# Side-chain changes in a minibinder against a Lysobacter lipase modulator

The binder covers a helical surface of the lipase modulator from Lysobacter, where hydrophobic side chains and small glycine and alanine residues lie among arginines and glutamates. It is a 75-residue minibinder that faces this surface mainly with its second, third and fourth helices.

Target sequence: MVVLVLGIGGTLGVAQWRQAAPPVAAATDRTDNPGTARGNPGVPEAWRNDPRVRAYRDRLAFQRDARLFARQAAGLDPAERARRAGRLASAIDHYERAGELSAGETLMLRIGLIRADDGDEATQVRRITDLVERYRAHARARNAAFLQAQRNDPAFNDYKHREARIVREVMAMTRIPGGLPRDTYLRQRLQQERQLAYADTH

Starting binder sequence: NNREKLEEFADRLEERKSDGSDDPDIEEEFARLFVHFLRNDDFDLAAELLREFLRLFPGSLSSVFDDIFDEFDQD

All structures and binding outcomes here are computed, and none is measured. Each trial alters the template, meaning the best design up to that point. Target residues are labelled as such, and all others belong to the binder.

## Trial 1: D44S

Asp44, in helix 3, lies against target Arg136 and forms salt bridges with target Arg136 and Arg140. In silico, D44S should lower affinity for the target, so the template stays. Ser44 still touches target Arg136, but the salt bridges are gone. The negative charge, more than contact alone, appears to be what suits this basic patch.

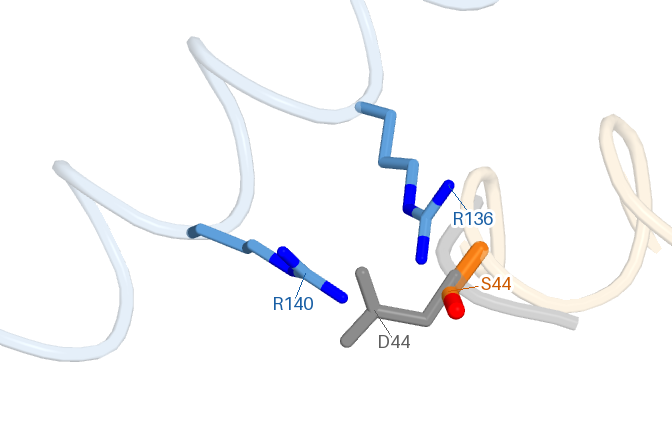
D44S beside target Arg136 and Arg140, with the old side chain in gray, the new one in orange and target residues in blue. Dashes in these pictures mark polar contacts in a single prediction; a bond that most other predictions lack is treated as absent in the text.

## Trial 2: F34L

Phe34, in helix 2, packs against target Ile111. As a variant of the template, F34L is predicted to be a much weaker binder and is discarded. Leu34 makes no stable target contact, and Asp44 no longer packs against target Arg136. Leucine is hydrophobic too, so the likely problem is that it lacks the ring's reach and breadth.

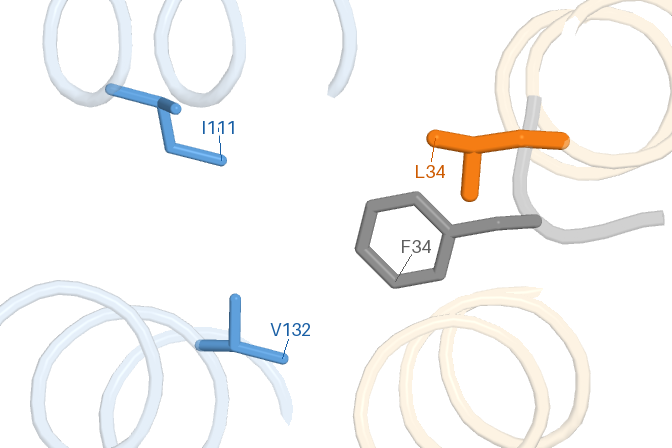
F34L with target Ile111 and Val132.

## Trial 3: E48Q/R51G/D66S/F72L

Glu48 has no stable target contact, and Asp66 only grazes target Arg115. Arg51 pairs with target Glu133 while lying near the like-charged target Arg136, and Phe72 rests on target Glu105 and Met108. For this variant, modelled binding deteriorates, and the template is unchanged.

Gln48 and Ser66 behave much like their predecessors, but Gly51 loses the salt bridge. Leu72 reaches only target Met108, from which Ile68 and Phe69 withdraw. Thinner packing and a helix-destabilizing glycine are both plausible causes, though neither is isolated.

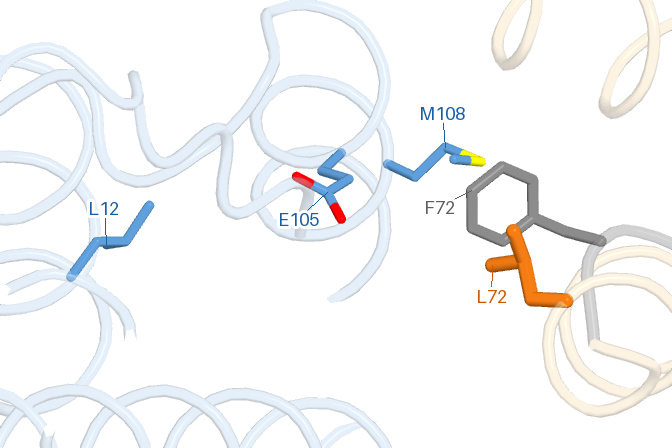
F72L with target Leu12, Glu105 and Met108.

## Trial 4: F43A/A47L/F65Y/D73I

Phe43 spans target Ala103, Gly104, Leu107, Tyr135 and Arg136, while Ala47 brushes target Val132, Glu133 and Arg136. In helix 4, Phe65 contacts target Arg115 and Ile128, and Asp73 pairs with target Arg71. The predicted outcome is a large loss of affinity, and the changes are dropped.

The variant has no reliably placed complex, so its contacts cannot be read. Removing the broadly engaged Phe43 ring is a reasonable suspect, but the other changes may also contribute.

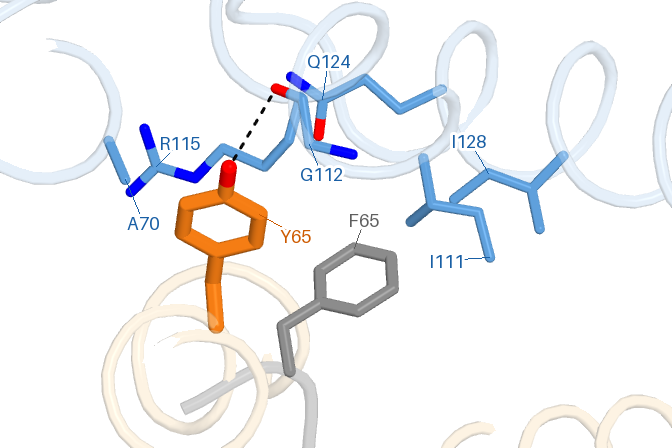
F65Y with target Ala70, Ile111, Gly112, Arg115, Gln124 and Ile128.

## Trial 5: R32E/F72Y/Q74K/D75S

Of these residues, only Phe72 holds the target steadily, at target Glu105 and Met108. For binding, the set is predicted to be about neutral, and it is not adopted. Tyr72 keeps the old contacts and adds target Arg67, while Glu32, Lys74 and Ser75 remain unengaged. Position 72 seems to have room for a hydroxyl, and the charge changes outside the interface appear tolerated.

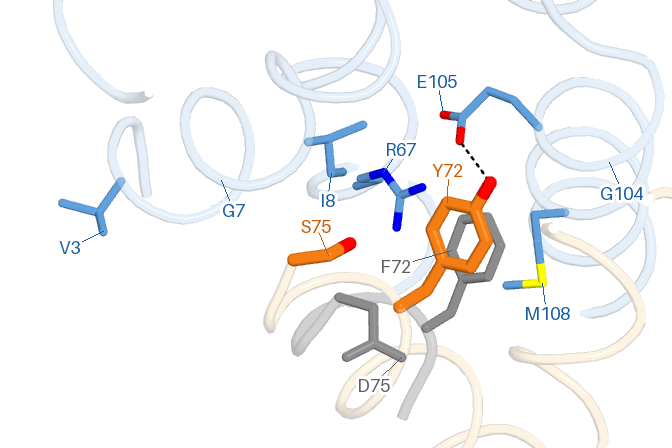
F72Y/D75S with nearby target residues, including Arg67, Gly104, Glu105 and Met108.

## Trial 6: L38F/F69Q

Leu38 and Phe69 both pack against target Met108, and Phe69 also covers target Gly112. With L38F/F69Q, computed binding goes down sharply, and the template stands. No dependable binding arrangement emerges. A ring at 38 may crowd the target helix while glutamine at 69 removes hydrophobic cover, but the two effects cannot be separated.

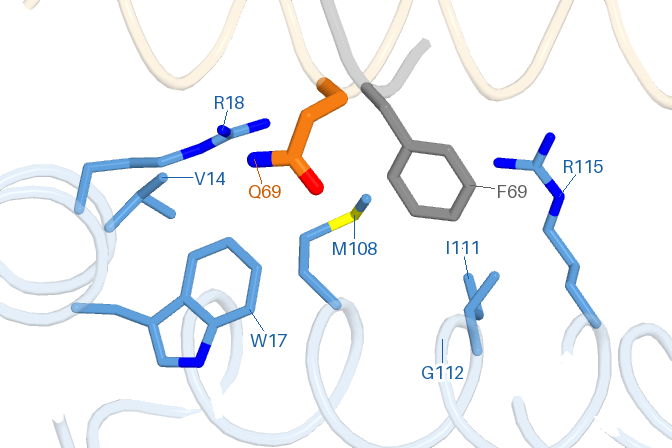
F69Q with nearby target residues, including Met108, Ile111, Gly112 and Arg115.

## Trial 7: F69E/F72M

Phe69 lies over target Met108 and Gly112, and Phe72 over target Glu105 and Met108. In silico, F69E/F72M should leave affinity about the same, so it is not carried forward.

Glu69 forms a salt bridge with target Arg115. Met72 retains only target Met108, which Ile68 ceases to touch. The new charge pair may offset the lost packing. Since both rings are dispensable here, polarity at 69 alone seems an insufficient explanation for trial 6.

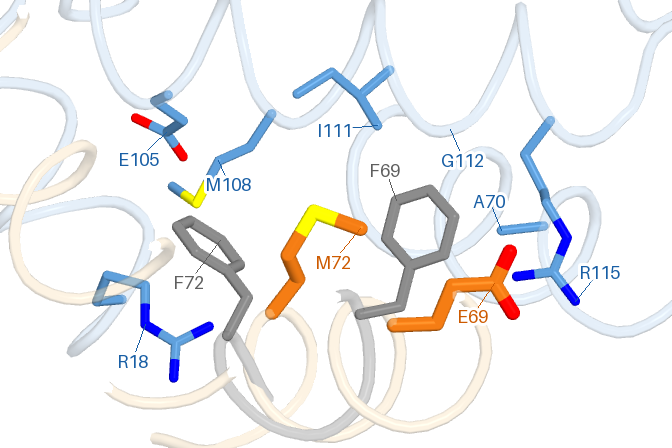
F69E/F72M with nearby target residues, including Glu105, Met108, Gly112 and Arg115.

## Trial 8: E48K/R51M/F69V/D75A

Glu48 and Asp75 have no lasting target contacts, Arg51 pairs with target Glu133, and Phe69 covers target Met108 and Gly112. This variant of the template is predicted to be a weaker binder and is set aside.

Met51 trades the salt bridge for packing on target Thr129 and Glu133. Val69 and Ala75 are unengaged, and Lys48 just reaches the like-charged target Arg136. Phe65 shifts from target Ile128 to target Gly112, while Leu61 picks up target Ile128. The lost charge pair and uncompensated loss of contact at 69 may both matter.

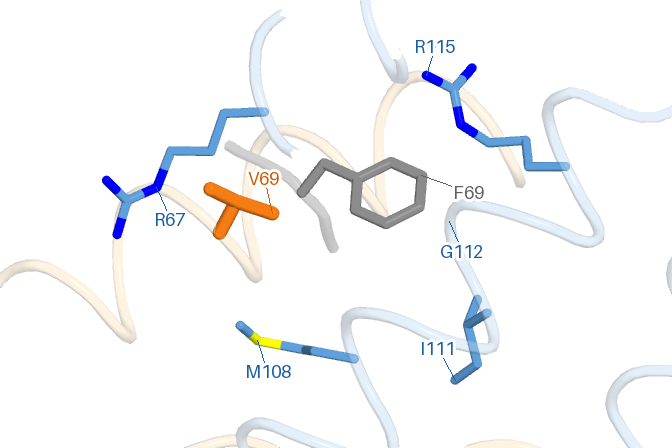
F69V with target Arg67, Met108, Ile111, Gly112 and Arg115.

## Trial 9: L38V

Leu38, in helix 2, touches target Met108. For the L38V variant, modelled binding improves, and it becomes the template. Despite being smaller, Val38 packs against target Gly104 and Leu107 as well as Met108. Glycine leaves the target backbone exposed, and a compact side chain probably lets the helices settle closer there. That would also fit the outcome with phenylalanine in trial 6.

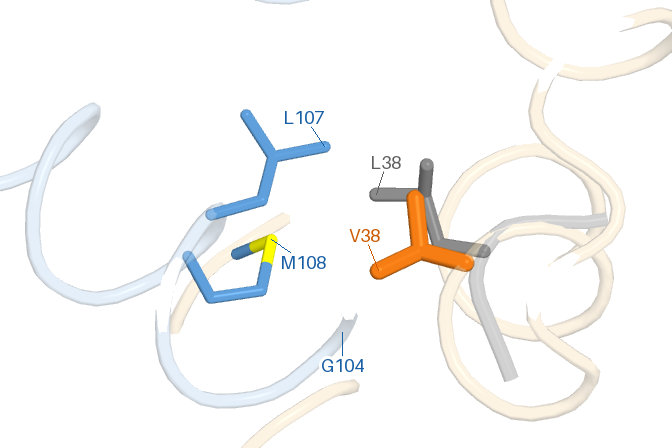
L38V with target Gly104, Leu107 and Met108.

## Trial 10: L50A

In the new template, Leu50 of helix 3 packs against target Thr129 and Val132. The predicted outcome of L50A is a large loss of affinity, so leucine stays. Ala50 has no stable target contact, and Phe34 now reaches target Val132 without making up the loss. A lone methyl group probably leaves this hydrophobic part of the interface underfilled.

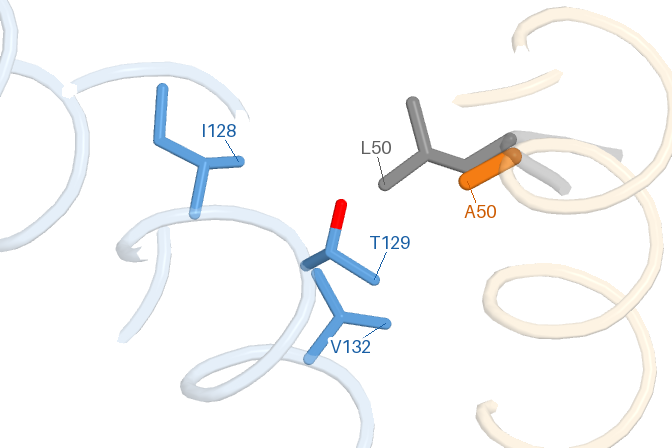
L50A with target Ile128, Thr129 and Val132.

## Trial 11: A47R/L50M

Ala47 contacts target Arg136, and Leu50 contacts target Thr129 and Val132. For binding, A47R/L50M is predicted to be detrimental, and it is not kept.

Met50 preserves leucine's contacts. Arg47 pairs with target Glu133, but Arg51 loses that same partner, so the salt bridge merely moves. Arg47 also presses against target Arg136. Repulsion there, or methionine's greater flexibility, could account for the decline.

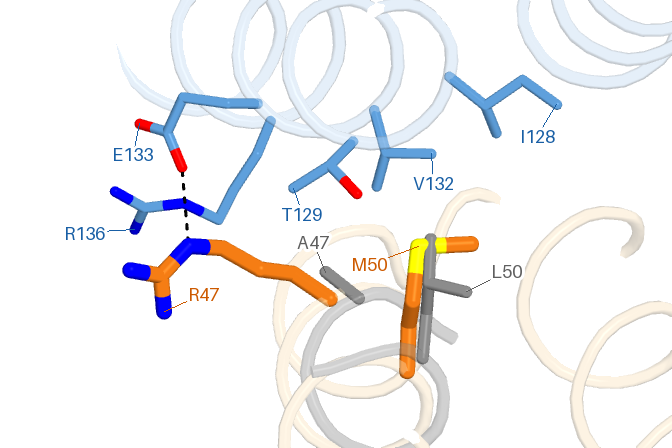
A47R/L50M with target Ile128, Thr129, Val132, Glu133 and Arg136.

## Trial 12: D44V/S62D/F65V/D73E

Asp44 pairs with target Arg136 and Arg140, and Asp73 with target Arg67 and Arg71. Ser62 hydrogen-bonds to target Arg115 and touches target Glu121, while Phe65 packs against target Arg115 and Ile128. With these changes, computed binding goes down steeply, and the template is retained.

Val44 touches target Arg136 without salt bridges, and Glu73 pairs only with target Arg67. Asp62 has a backbone hydrogen bond to target Arg115 but leaves target Glu121. Val65 exchanges target Ile128 for target Ile111. The charge loss at 44 echoes trial 1, and the other losses probably compound it.

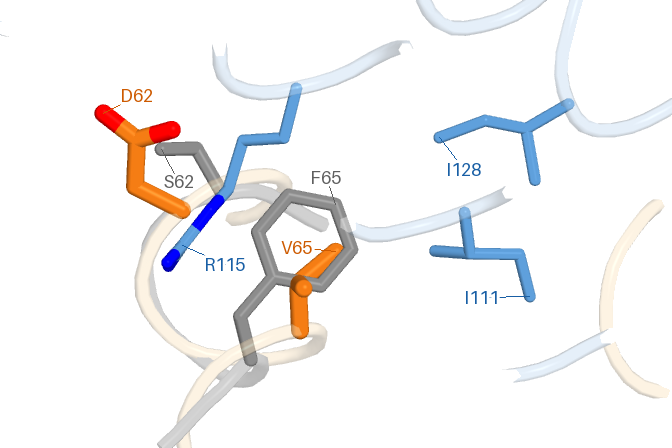
F65V/S62D with target Ile111, Arg115 and Ile128, the old binder being superimposed on the new pose.

## Trial 13: F34W/V38L/L54Y/S62N

Phe34 contacts target Ile111, Val38 target Gly104, Leu107 and Met108, and Leu54 target Val125. Ser62 meets target Arg115 and Glu121. In silico, this combination should lower affinity, and it is discarded.

Trp34 keeps target Ile111, Tyr54 adds target Glu121 and Ala122, and Asn62 keeps only the hydrogen bond to target Arg115. Phe43 and Ala47 gain target Val132 as Leu50 loses it, and both Leu38 and Phe43 lose target Gly104. Reversing the favorable change of trial 9 probably contributes, and the added contacts do not compensate.

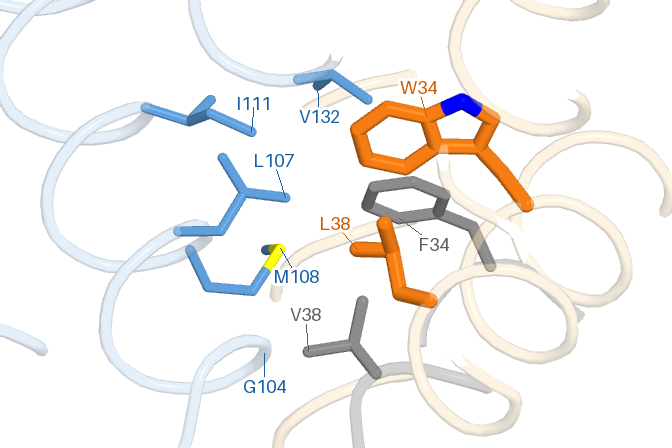
V38L/F34W with target Gly104, Leu107, Met108, Ile111 and Val132.

## Trial 14: A47Y/F72W

Ala47 touches target Arg136, and Phe72 lies on target Glu105 and Met108. As a variant of the template, A47Y/F72W is predicted to be a stronger binder, and it takes over as the template.

Tyr47 extends across target Val132, Glu133 and Arg136, and Trp72 adds target Gly104. Arg51 loses both its salt bridge to target Glu133 and its proximity to target Arg136. Broad rings can cover exposed backbone and the aliphatic stems of charged side chains, which may explain the gain, although neither change is tested alone.

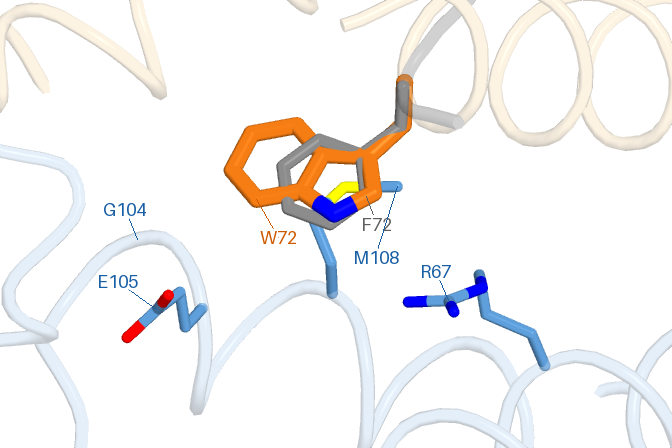
F72W with target Arg67, Gly104, Glu105 and Met108.

## Trial 15: R51K/L54F/D66N/F69I

Arg51 now only grazes target Thr129, Leu54 contacts target Val125, and Asp66 pairs with target Arg115. Phe69 covers target Met108, Ile111, Gly112 and Arg115. For this variant, modelled binding improves, and all four changes enter the template.

Lys51 and Phe54 keep their predecessors' partners, Asn66 disengages, and Ile69 packs against target Arg71. Elsewhere, Tyr47 gains target Thr129, Leu50 target Ile128 and Leu61 target Arg115. Phe43 leaves target Gly104, Phe65 leaves target Ile128, and Ser62 loses a backbone hydrogen bond to target Arg115. The interface may settle better overall, but these mixed contacts do not clearly explain the gain.

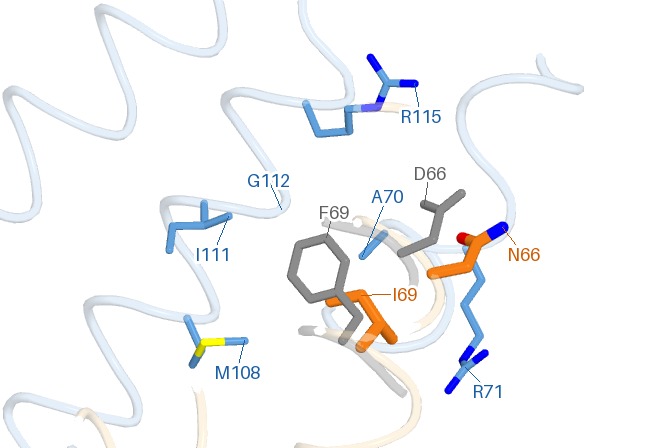
F69I/D66N with target Ala70, Arg71, Met108, Ile111, Gly112 and Arg115.

## Trial 16: A46I/F65L

Ala46 is in marginal contact with target Val132, and Phe65 packs against target Ala70, Gly112 and Arg115. The predicted outcome is a loss of affinity, so the template holds.

Ile46 engages target Val132, Leu65 contacts target Arg115 and Ile128, and Asn66 hydrogen-bonds to target Arg115. However, Phe34 loses target Val132, Val38 target Leu107 and Leu61 target Arg115. Isoleucine may displace a useful neighbor, or leucine may cover the flat patch at target Gly112 less well than a ring.

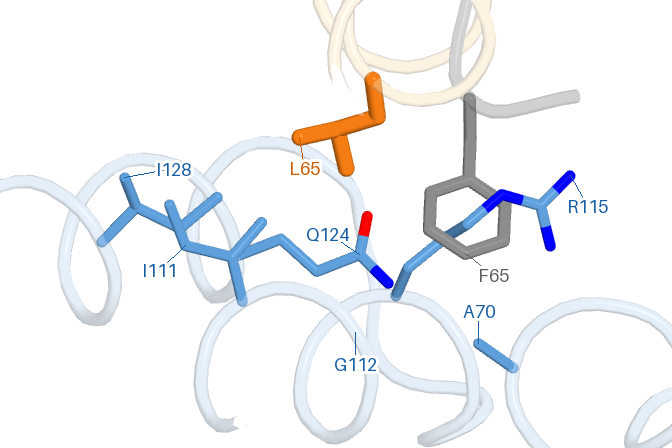
F65L with target Ala70, Ile111, Gly112, Arg115, Gln124 and Ile128.

## Trial 17: L50V

Leu50 packs against target Ile128, Thr129 and Val132. For binding, L50V is predicted to be roughly neutral, and the template keeps leucine. Val50 contacts only target Thr129. Valine may supply enough bulk where alanine did not, or Tyr47, absent in trial 10, may compensate by covering target Val132.

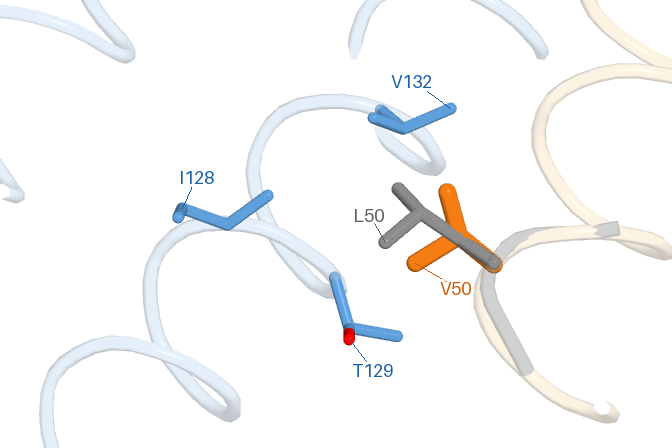
L50V with target Ile128, Thr129 and Val132.

## The resulting design

The best design is the template from trial 15, carrying L38V/A47Y/R51K/L54F/D66N/F69I/F72W. It is predicted to bind far better than the starting design, with a confidently modelled interface.

Final binder sequence: NNREKLEEFADRLEERKSDGSDDPDIEEEFARLFVHFVRNDDFDLAYELLKEFFRLFPGSLSSVFNDIIDEWDQD

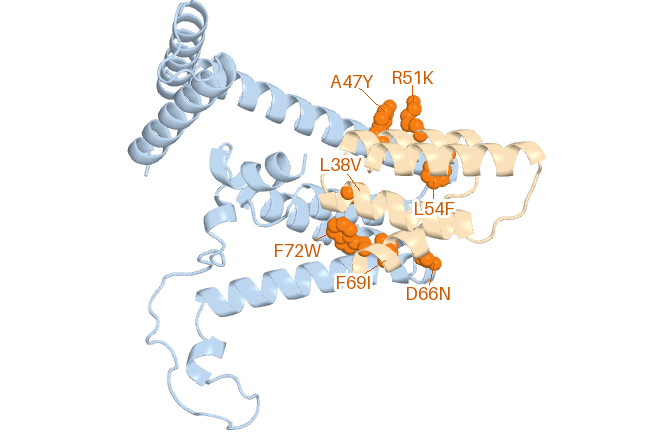
The whole final complex, with the target in pale blue, the binder in pale orange and side chains that differ from the start as orange spheres.

## What the target favors

The predictions favor a fitted hydrophobic center with acidic residues at its edges. Single changes give the clearest support: phenylalanine at 34 against target Ile111, compact valine at 38 against target Gly104 and Leu107, leucine or valine at 50 near target Thr129, and aspartate at 44 between target Arg136 and Arg140.

Combined changes give less certain support to Tyr47 across target Val132 and Arg136, Trp72 over target Gly104 and Met108, and retention of Phe43 and Phe65. Phe54 and Leu61 cover target Val125, Ser62 hydrogen-bonds to target Glu121, and Asp70 and Asp73 pair with target Arg71. Position 69 can do without a ring, depending on the accompanying changes.

The predictions argue against leucine at 34, alanine at 50, extra bulk at 38 and loss of the charge at 44. More tentatively, they disfavor a positive side chain at 47 beside target Arg136. An added contact or salt bridge is not itself a predicted gain, particularly when a neighbor loses its hold as a result.